User: The target is glutamate decarboxylase from Sulfobacillus: MWTVVYIAPTKAIAERVQALLEQESFLVTLKIVELDENDRGTIEVQVPEGEAEEATELIAEHLGRLR

The starting antibody Fv, numbered sequentially along each chain, is: VH: EVQLLESGPELVRLGASVKVSCKASGYTFTDDAMYWVKQSHGKSLEWIGYIDPKTDDISYNQKFKGKATLTVDKSSSTAFMHLNSLTSEDSAVYYCARGKYDIYGIAPLDYWGQGTSVTVSS VL: DIVMTQAAPSVPVTPGESVSISCRSSKSVLTDSKFLFLYWFLQRPGQSPQLLIYRGSNRASGVPDRFSGSGSGTAFTLRISKVEAEDVGVYYCMQSLQLPHTFGGGTKLDVK

In silico complex, binder last:
């Protein structure tokens, strides 16, 4: 049961968000919705539903760094 | 208060180039992307591209590759769009707009410049 | 490219009445996770566009609650209840799911 906690515009940003969350022991799945040939588009960062509120708070604290 | 102030109207000749500026204030310039949008008279809005001023990452609408070049000057909090080899098809109003990053990624175009009218004369 | 279609070029309305403005996309802009990559803008006469609605139904800061957005993955509606004279202008939908981001052709709200 996976819940979206962030929508990244590039693969690089999605991977940075994933790394931040995994450093704090979250389970993370990236779901690519749309990507162009330069890895730009829409990537969903997902965590288990029970972890979503805490993951969202962590992301919000670090938004400026996640690019 | 977020403001985007564009450069003034341009009357330019066929084949020339123009550089439109967009000076940002009221937020940290490198926090959010800058979008550029074209509006031809009697026509809808067209996305030209965006630039991320933190990383210099650029995405272009394929239609405008080779026509438009996006740059930023971080020290003046200013975004630029350069249009080359102007034709009558390039006559339009050009907007800059902020793409605010939030928890759900890039938010749409929440603040817009006043627009820069470019008129290409023969 | 995802084509955004606003079939009505204008919609007449009497002040105090409600109106709906429609937009359709050539492909779904709703993800399996129920995120709707659809936005609405108003361009009042002589002004730049102004964000009204983002992610399908969220009002931008300062937008009155008489504006509401709804829709499915390919069909979208902006509803304006109790229309006021200052609501005159052209309304645009936009999708941001797929590059290039694309706008509808616009619908003029003709307040009589």
């Amino acid at each position: 049961m996976w819940t979206v906690v962030y929508i990244a515009p590039t693969k690089a940003i999605a991977e940075r968000v994933q790394a931040l969350l995994e450093q704090e022991s979250f389970l993370v799945t990236l779901k690519i919705v749309e990507l162009d040939e330069n890895d730009r588009g829409t990537i969903e960062v997902q965590v288990p539903e029970g972890e979503a509120e805490e993951a969202t708070e962590l992301i919000a604290e670090h938004l400026g760094r996640l690019r | 208060e977020v403001q985007l102030l564009e450069s003034g109207p341009e009357l330019v000749r066929l084949g020339a180039s123009v550089k439109v500026s967009c000076k940002a204030s009221g937020y940290t310039f490198t926090d959010d992307a800058m979008y550029w949008v074209k509006q031809s008279h009697g026509k809808s809005l067209e996305w030209i591209g965006y630039i991320d001023p933190k990383t210099d990452d650029i995405s272009y609408n394929q239609k405008f590759k080779g026509k438009a070049t996006l740059t930023v000057d971080k020290s003046s909090s200013t975004a630029f769009m350069h249009l080359n080899s102007l034709t009558s098809e390039d006559s339009a109003v050009y907007y800059c707009a902020r793409g605010k990053y939030d928890i759900y990624g890039i938010a749409p175009l929440d603040y817009w410049g006043q627009g820069t009218s470019v008129t290409v004369s023969s | 490219d995802i084509v955004m279609t606003q079939a009505a070029p204008s919609v007449p309305v009497t002040p105090g009445e409600s109106v709906s403005i429609s937009c359709r996309s050539s492909k779904s802009v709703l993800t399996d996770s129920k995120f709707l990559f659809l936005y609405w803008f108003l361009q009042r006469p002589g002004q730049s566009p102004q964000l009204l609605i983002y992610r399908g139904s969220n009002r931008a800061s300062g937008v009155p609650d008489r504006f509401s957005g709804s829709g499915s993955g390919t069909a979208f509606t902006l509803r304006i209840s109790k229309v006021e004279a200052e609501d005159v202008g052209v309304y645009y939908c936009m999708q941001s799911l797929q590059l290039p981001h694309t706008f509808g052709g616009g619908t003029k709200l003709d307040v009589k």

Expert: All structures and effects here come from computation, not experiment.

User: Would heavy Ile103 to Gln with light Phe37 to Asn hurt the binder's grip?

Expert: Yes, predicted binding weakens greatly. Heavy Ile103 originally rests against target Thr56, and light Phe37 against target Ile7 and Thr42. Polar amides probably replace these nonpolar surfaces poorly, but the variant cannot be placed reliably, and neither substitution can be blamed alone.

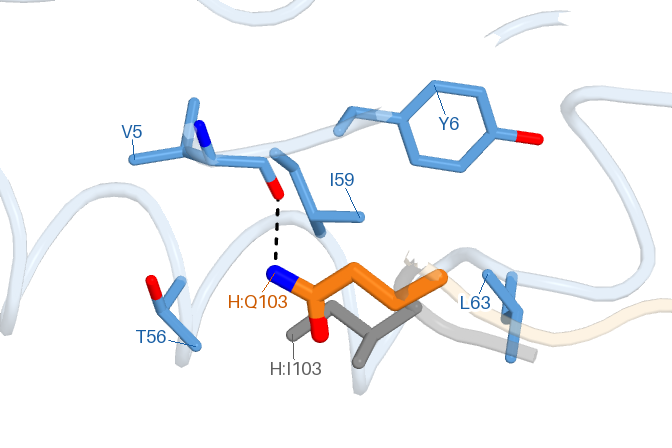
Heavy Ile103 (gray) to Gln (orange), with target residues including Val5, Tyr6 and Thr56 in blue. Dashes in these pictures mark polar contacts in a single prediction; the description keeps to bonds found in a majority of the models.

User: Does heavy Tyr101 to Glu improve complementarity at the interface?

Expert: No, modelled binding worsens. The tyrosine lies against target Arg67. Glutamate forms a salt bridge there and hydrogen bonds to target Tyr6 and Gly64, but heavy Gly105 loses its backbone hydrogen bond with target Ile7. That loss, and the cost of partly burying a charge, may outweigh the gains.

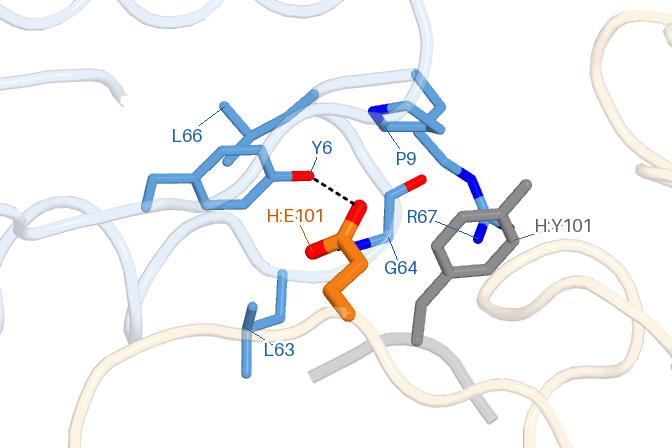
Heavy Tyr101 to Glu, with target Tyr6, Leu63, Gly64 and Arg67.

User: Is the variant with heavy Ile58 to Leu, Ile106 to Leu and Pro108 to Thr predicted to bind more strongly?

Expert: Yes, it is predicted to, and it becomes the baseline. Heavy 106 shifts from target Pro9 to Ile7, while heavy Tyr104 settles against Ile7 and takes over the backbone bond from heavy Gly105. Heavy 58 keeps its backbone bond to target Arg40, which heavy Tyr50 now also hydrogen bonds. Heavy 108 makes no lasting contact either way. CDR-H3 may sit better along the target strand, though no substitution earns individual credit.

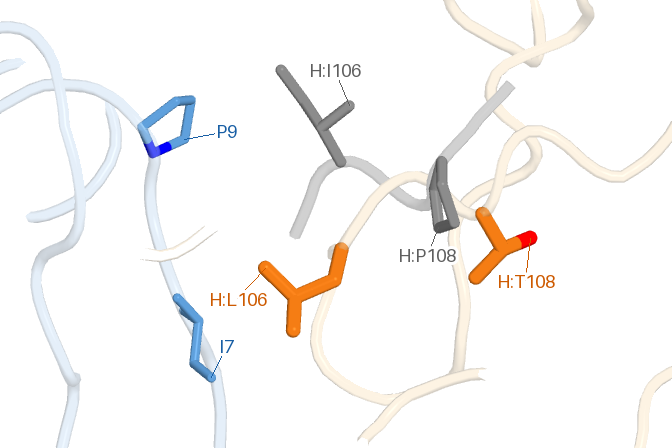
Heavy Ile106 to Leu and Pro108 to Thr, with target Ile7 and Pro9.

User: Would light Phe37 to Gly loosen the binder's hold?

Expert: Yes, binding is expected to weaken sharply. The ring covers target Ile7 and Thr42, and without it no dependable binding arrangement emerges. Glycine likely leaves a hollow and makes the loop more flexible.

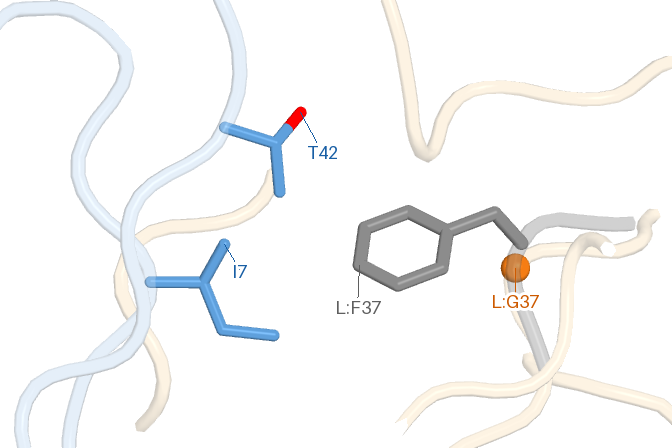
Light Phe37 to Gly, with target Ile7 and Thr42.

User: Does light Asp32 to Arg make the surfaces more complementary?

Expert: No, predicted binding worsens. Aspartate forms a salt bridge with target Lys31. Arginine puts a positive charge beside that lysine, presumably turning attraction into repulsion.

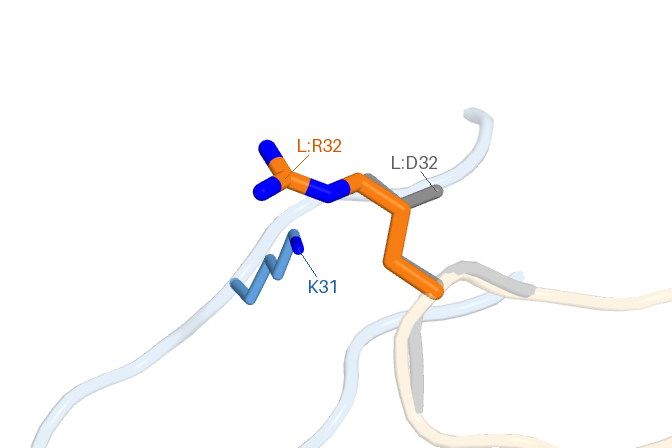
Light Asp32 to Arg, with target Lys31.

User: Should heavy Leu106 to Gln with light Thr31 to Asn give stronger binding?

Expert: No, computed binding is far weaker. In the baseline, heavy Leu106 touches target Ile7, while light Thr31 rests on target Val33 and hydrogen bonds to Glu44. Both substitutions reduce nonpolar character, which may matter, but the variant's placement is too uncertain to describe new contacts.

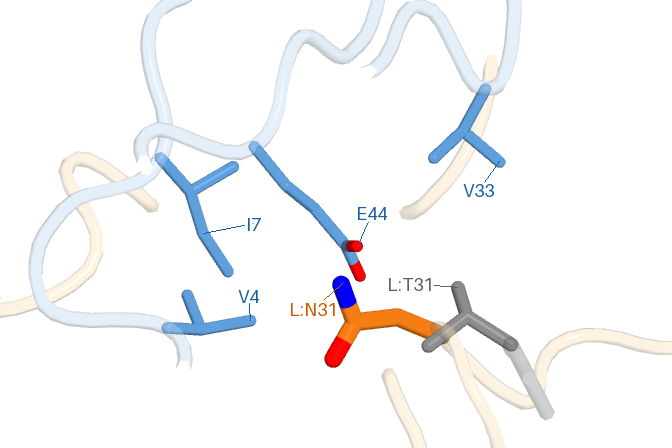
Light Thr31 to Asn, overlaid on the earlier design's pose, with target Val33 and Glu44.

User: Would heavy Tyr101 to Arg, light Ser96 to Asn and light Leu97 to Phe hurt the grip?

Expert: Yes, they are predicted to weaken it. Heavy 101 loses a hydrogen bond to target Arg67 and brings a like charge near it. Light 96 gives up a faint contact with target Thr42. Light 97 keeps its backbone bond to Thr42, but its side chain moves from there toward target Val33, and light Gln98 loses its hydrogen bond to target Glu34. Repulsion and a disturbed CDR-L3 could both contribute.

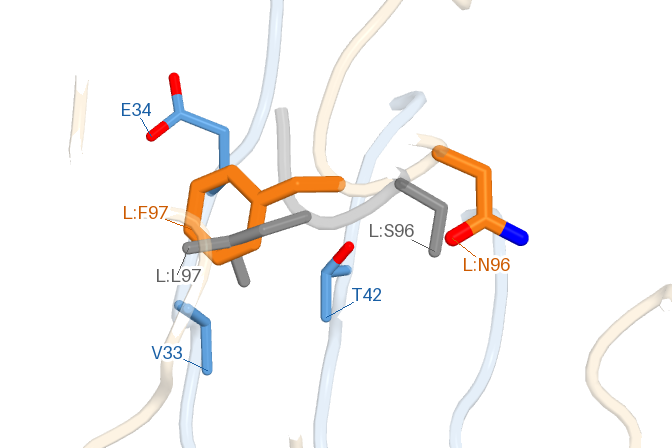
Light Leu97 to Phe and Ser96 to Asn, with target Val33, Glu34 and Thr42.

User: Do heavy Asp52 to Asn and Tyr104 to Lys improve the fit?

Expert: No, modelled binding is much worse. Neutral asparagine loses the salt bridge to target Arg67. Lysine retains the backbone bond with target Ile7 but not the tyrosine's packing against Val5 and Ile7. Target Arg40 also loses its contacts with heavy Tyr50, Asp57 and Ser59, so the disruption seems to spread.

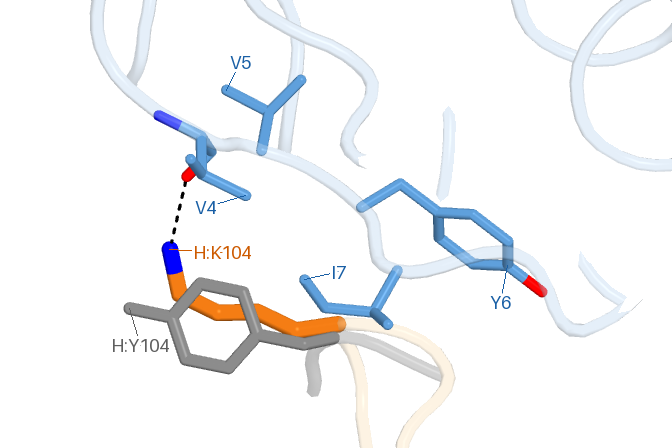
Heavy Tyr104 to Lys, with target Val4, Val5, Tyr6 and Ile7.

User: Is the variant with heavy Lys54 to Leu and Thr55 to Asn expected to bind more tightly?

Expert: Yes, predicted binding strengthens, and both join the baseline. The lysine hydrogen bonds to the backbone of target Gly64 but holds its charge near Arg67, whereas leucine simply lies against that arginine. At heavy 55, threonine's packing gives way to a hydrogen bond with the Arg67 backbone. Reduced repulsion, the new bond or both may explain the gain.

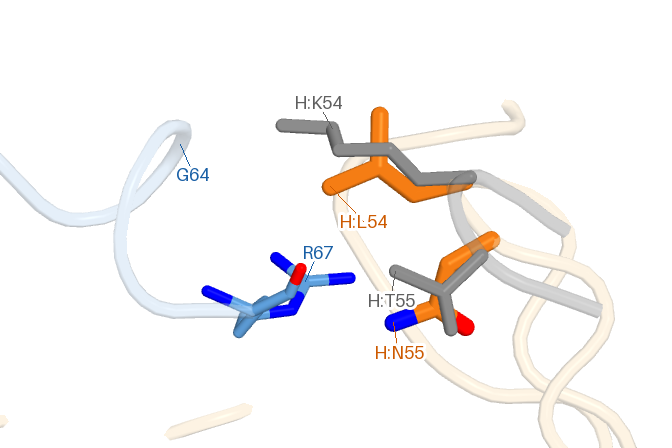
Heavy Lys54 to Leu and Thr55 to Asn, with target Gly64 and Arg67.

User: Would heavy Asp32 to Ile, Tyr101 to Gln and Gly105 to Tyr weaken the hold?

Expert: Yes, the predicted loss is large. Heavy 32 only grazes target Arg67 before and after, while heavy 101 largely lets go of it. Glycine at heavy 105 brushes target Tyr6 and Ile7, but tyrosine finds no stable contact, and heavy Tyr104 loses its backbone bond to Ile7. CDR-H3 is plausibly displaced.

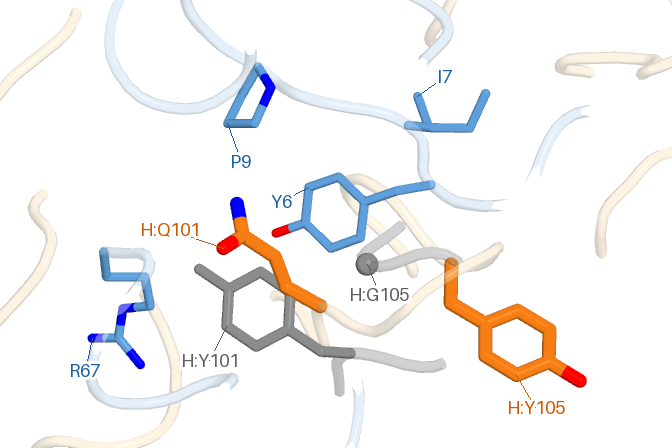
Heavy Tyr101 to Gln and Gly105 to Tyr, with target Tyr6, Ile7, Pro9 and Arg67.

User: Do heavy Leu54 to Phe and Asp57 to Asn improve complementarity?

Expert: No, computed binding worsens. Phenylalanine keeps leucine's contact with target Arg67 and also meets Gly64. Asparagine, however, gives up the salt bridge to target Arg40, which also parts from heavy Tyr50 and Ser59. The missing charge is the likelier cause, though this variant does not isolate it.

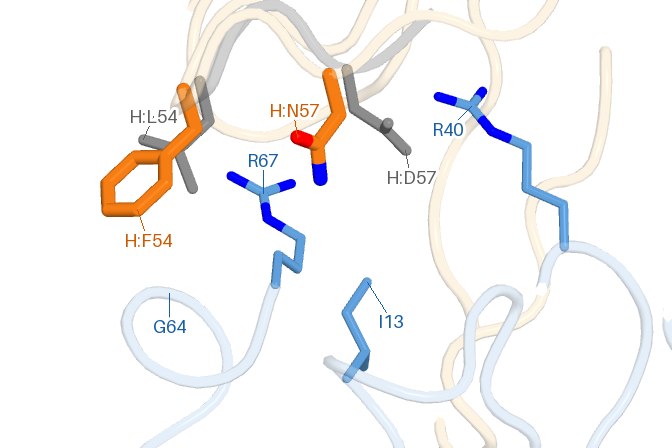
Heavy Leu54 to Phe and Asp57 to Asn, with target Ile13, Arg40, Gly64 and Arg67.

User: Is the heavy Gly105 to Pro variant predicted to bind more strongly?

Expert: No, the prediction is much weaker binding. Proline presses on target Ile7, which glycine only skims, but heavy Leu106 slides from Ile7 to target Pro9, and the backbone bond with Ile7 passes from heavy Tyr104 to Ile103. Proline's restricted backbone probably forces a poorer loop alignment.

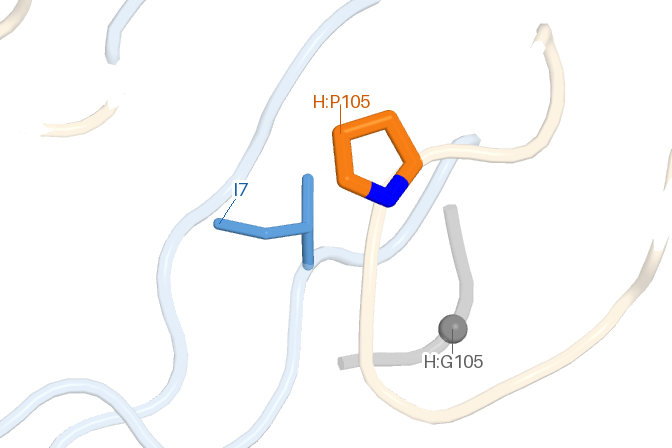
Heavy Gly105 to Pro, with target Ile7 and the old binder overlaid on the new pose.

User: Would heavy Ile103 to Phe hurt the grip?

Expert: No, predicted binding holds about steady, and the baseline keeps isoleucine. That residue hardly reaches target Val5, while phenylalanine rests on target Thr56. The contacts do not explain why this brings no benefit.

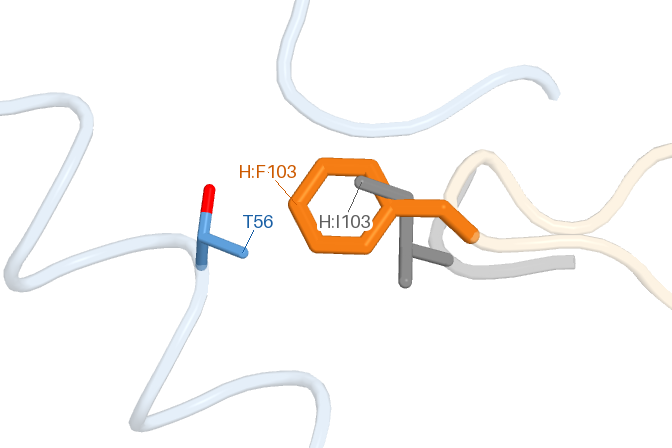
Heavy Ile103 to Phe, with target Thr56.

User: Does light Leu99 to Asp improve the match with the target?

Expert: No, binding is expected to worsen. Leucine lies along target Arg40. Aspartate makes no salt bridge with it and instead sits near target Asp36, where repulsion is likely. Light Gln98 also loses its hydrogen bond to target Glu34.

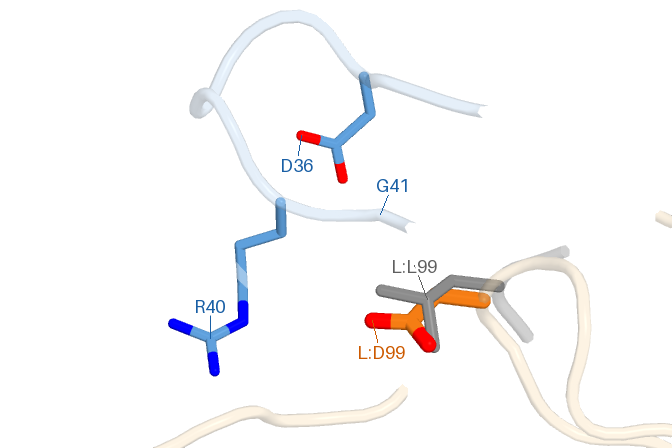
Light Leu99 to Asp, with target Asp36, Arg40 and Gly41.

User: Should the light Phe35 to Ile variant bind more strongly?

Expert: Yes, modelled binding strengthens, and it becomes the baseline. Both side chains contact target Val4 and Ile7, but with isoleucine, heavy Tyr104 also reaches Val4. The smaller residue may make room while keeping the patch covered.

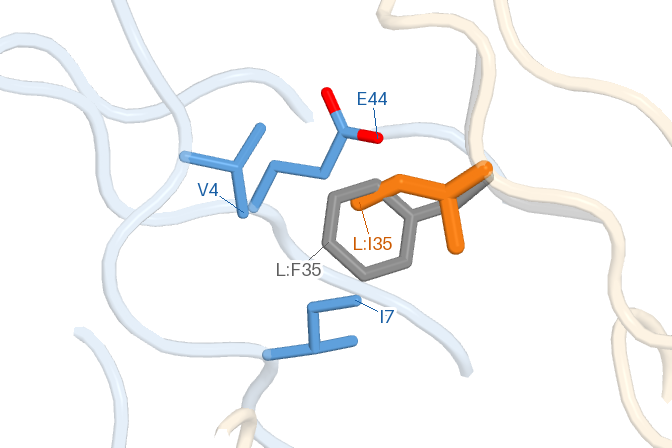
Light Phe35 to Ile, with target Val4, Ile7 and Glu44.

User: Which design is best overall?

Expert: The one carrying heavy Leu54, Asn55, Leu58, Leu106 and Thr108 with light Ile35, which is predicted to bind far better than the start: VH: EVQLLESGPELVRLGASVKVSCKASGYTFTDDAMYWVKQSHGKSLEWIGYIDPLNDDLSYNQKFKGKATLTVDKSSSTAFMHLNSLTSEDSAVYYCARGKYDIYGLATLDYWGQGTSVTVSS VL: DIVMTQAAPSVPVTPGESVSISCRSSKSVLTDSKILFLYWFLQRPGQSPQLLIYRGSNRASGVPDRFSGSGSGTAFTLRISKVEAEDVGVYYCMQSLQLPHTFGGGTKLDVK

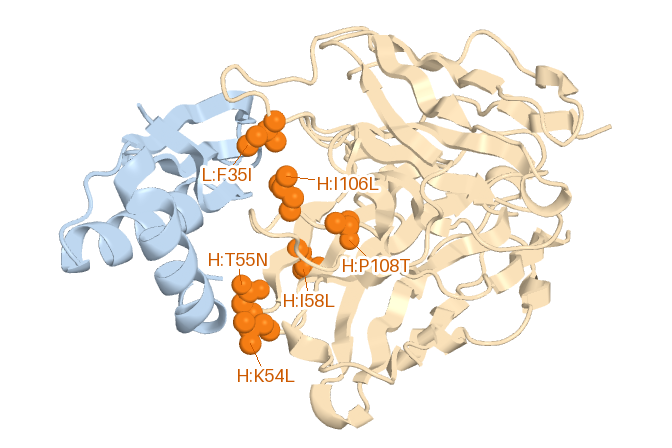
The final complex, with the target pale blue, the binder pale orange and changed side chains as orange spheres.

User: What does this target want from a binder?

Expert: The predictions favor nonpolar cover around target Ile7 and Val4, supplied by aromatic light Phe37 and heavy Tyr104 and aliphatic light Ile35 and heavy Leu106. Glycine at heavy 105 seems to help Tyr104 pair with the target backbone.

They also favor acids facing the target's basic residues: light Asp32 at Lys31 and, on less direct evidence, heavy Asp52 at Arg67 and heavy Asp57 at Arg40. Uncharged residues complete these sites, with heavy Leu54, Asn55 and Tyr101 around Arg67 and light Leu99 against Arg40. Light Thr31 and Gln98 offer hydrogen bonds to target Glu44 and Glu34.

The predictions argue against placing like charges near target Lys31, Asp36 or Arg67, stripping the nonpolar cover from Ile7, or putting proline at heavy 105. Even a new salt bridge, as at heavy 101, may not pay when neighboring contacts are lost.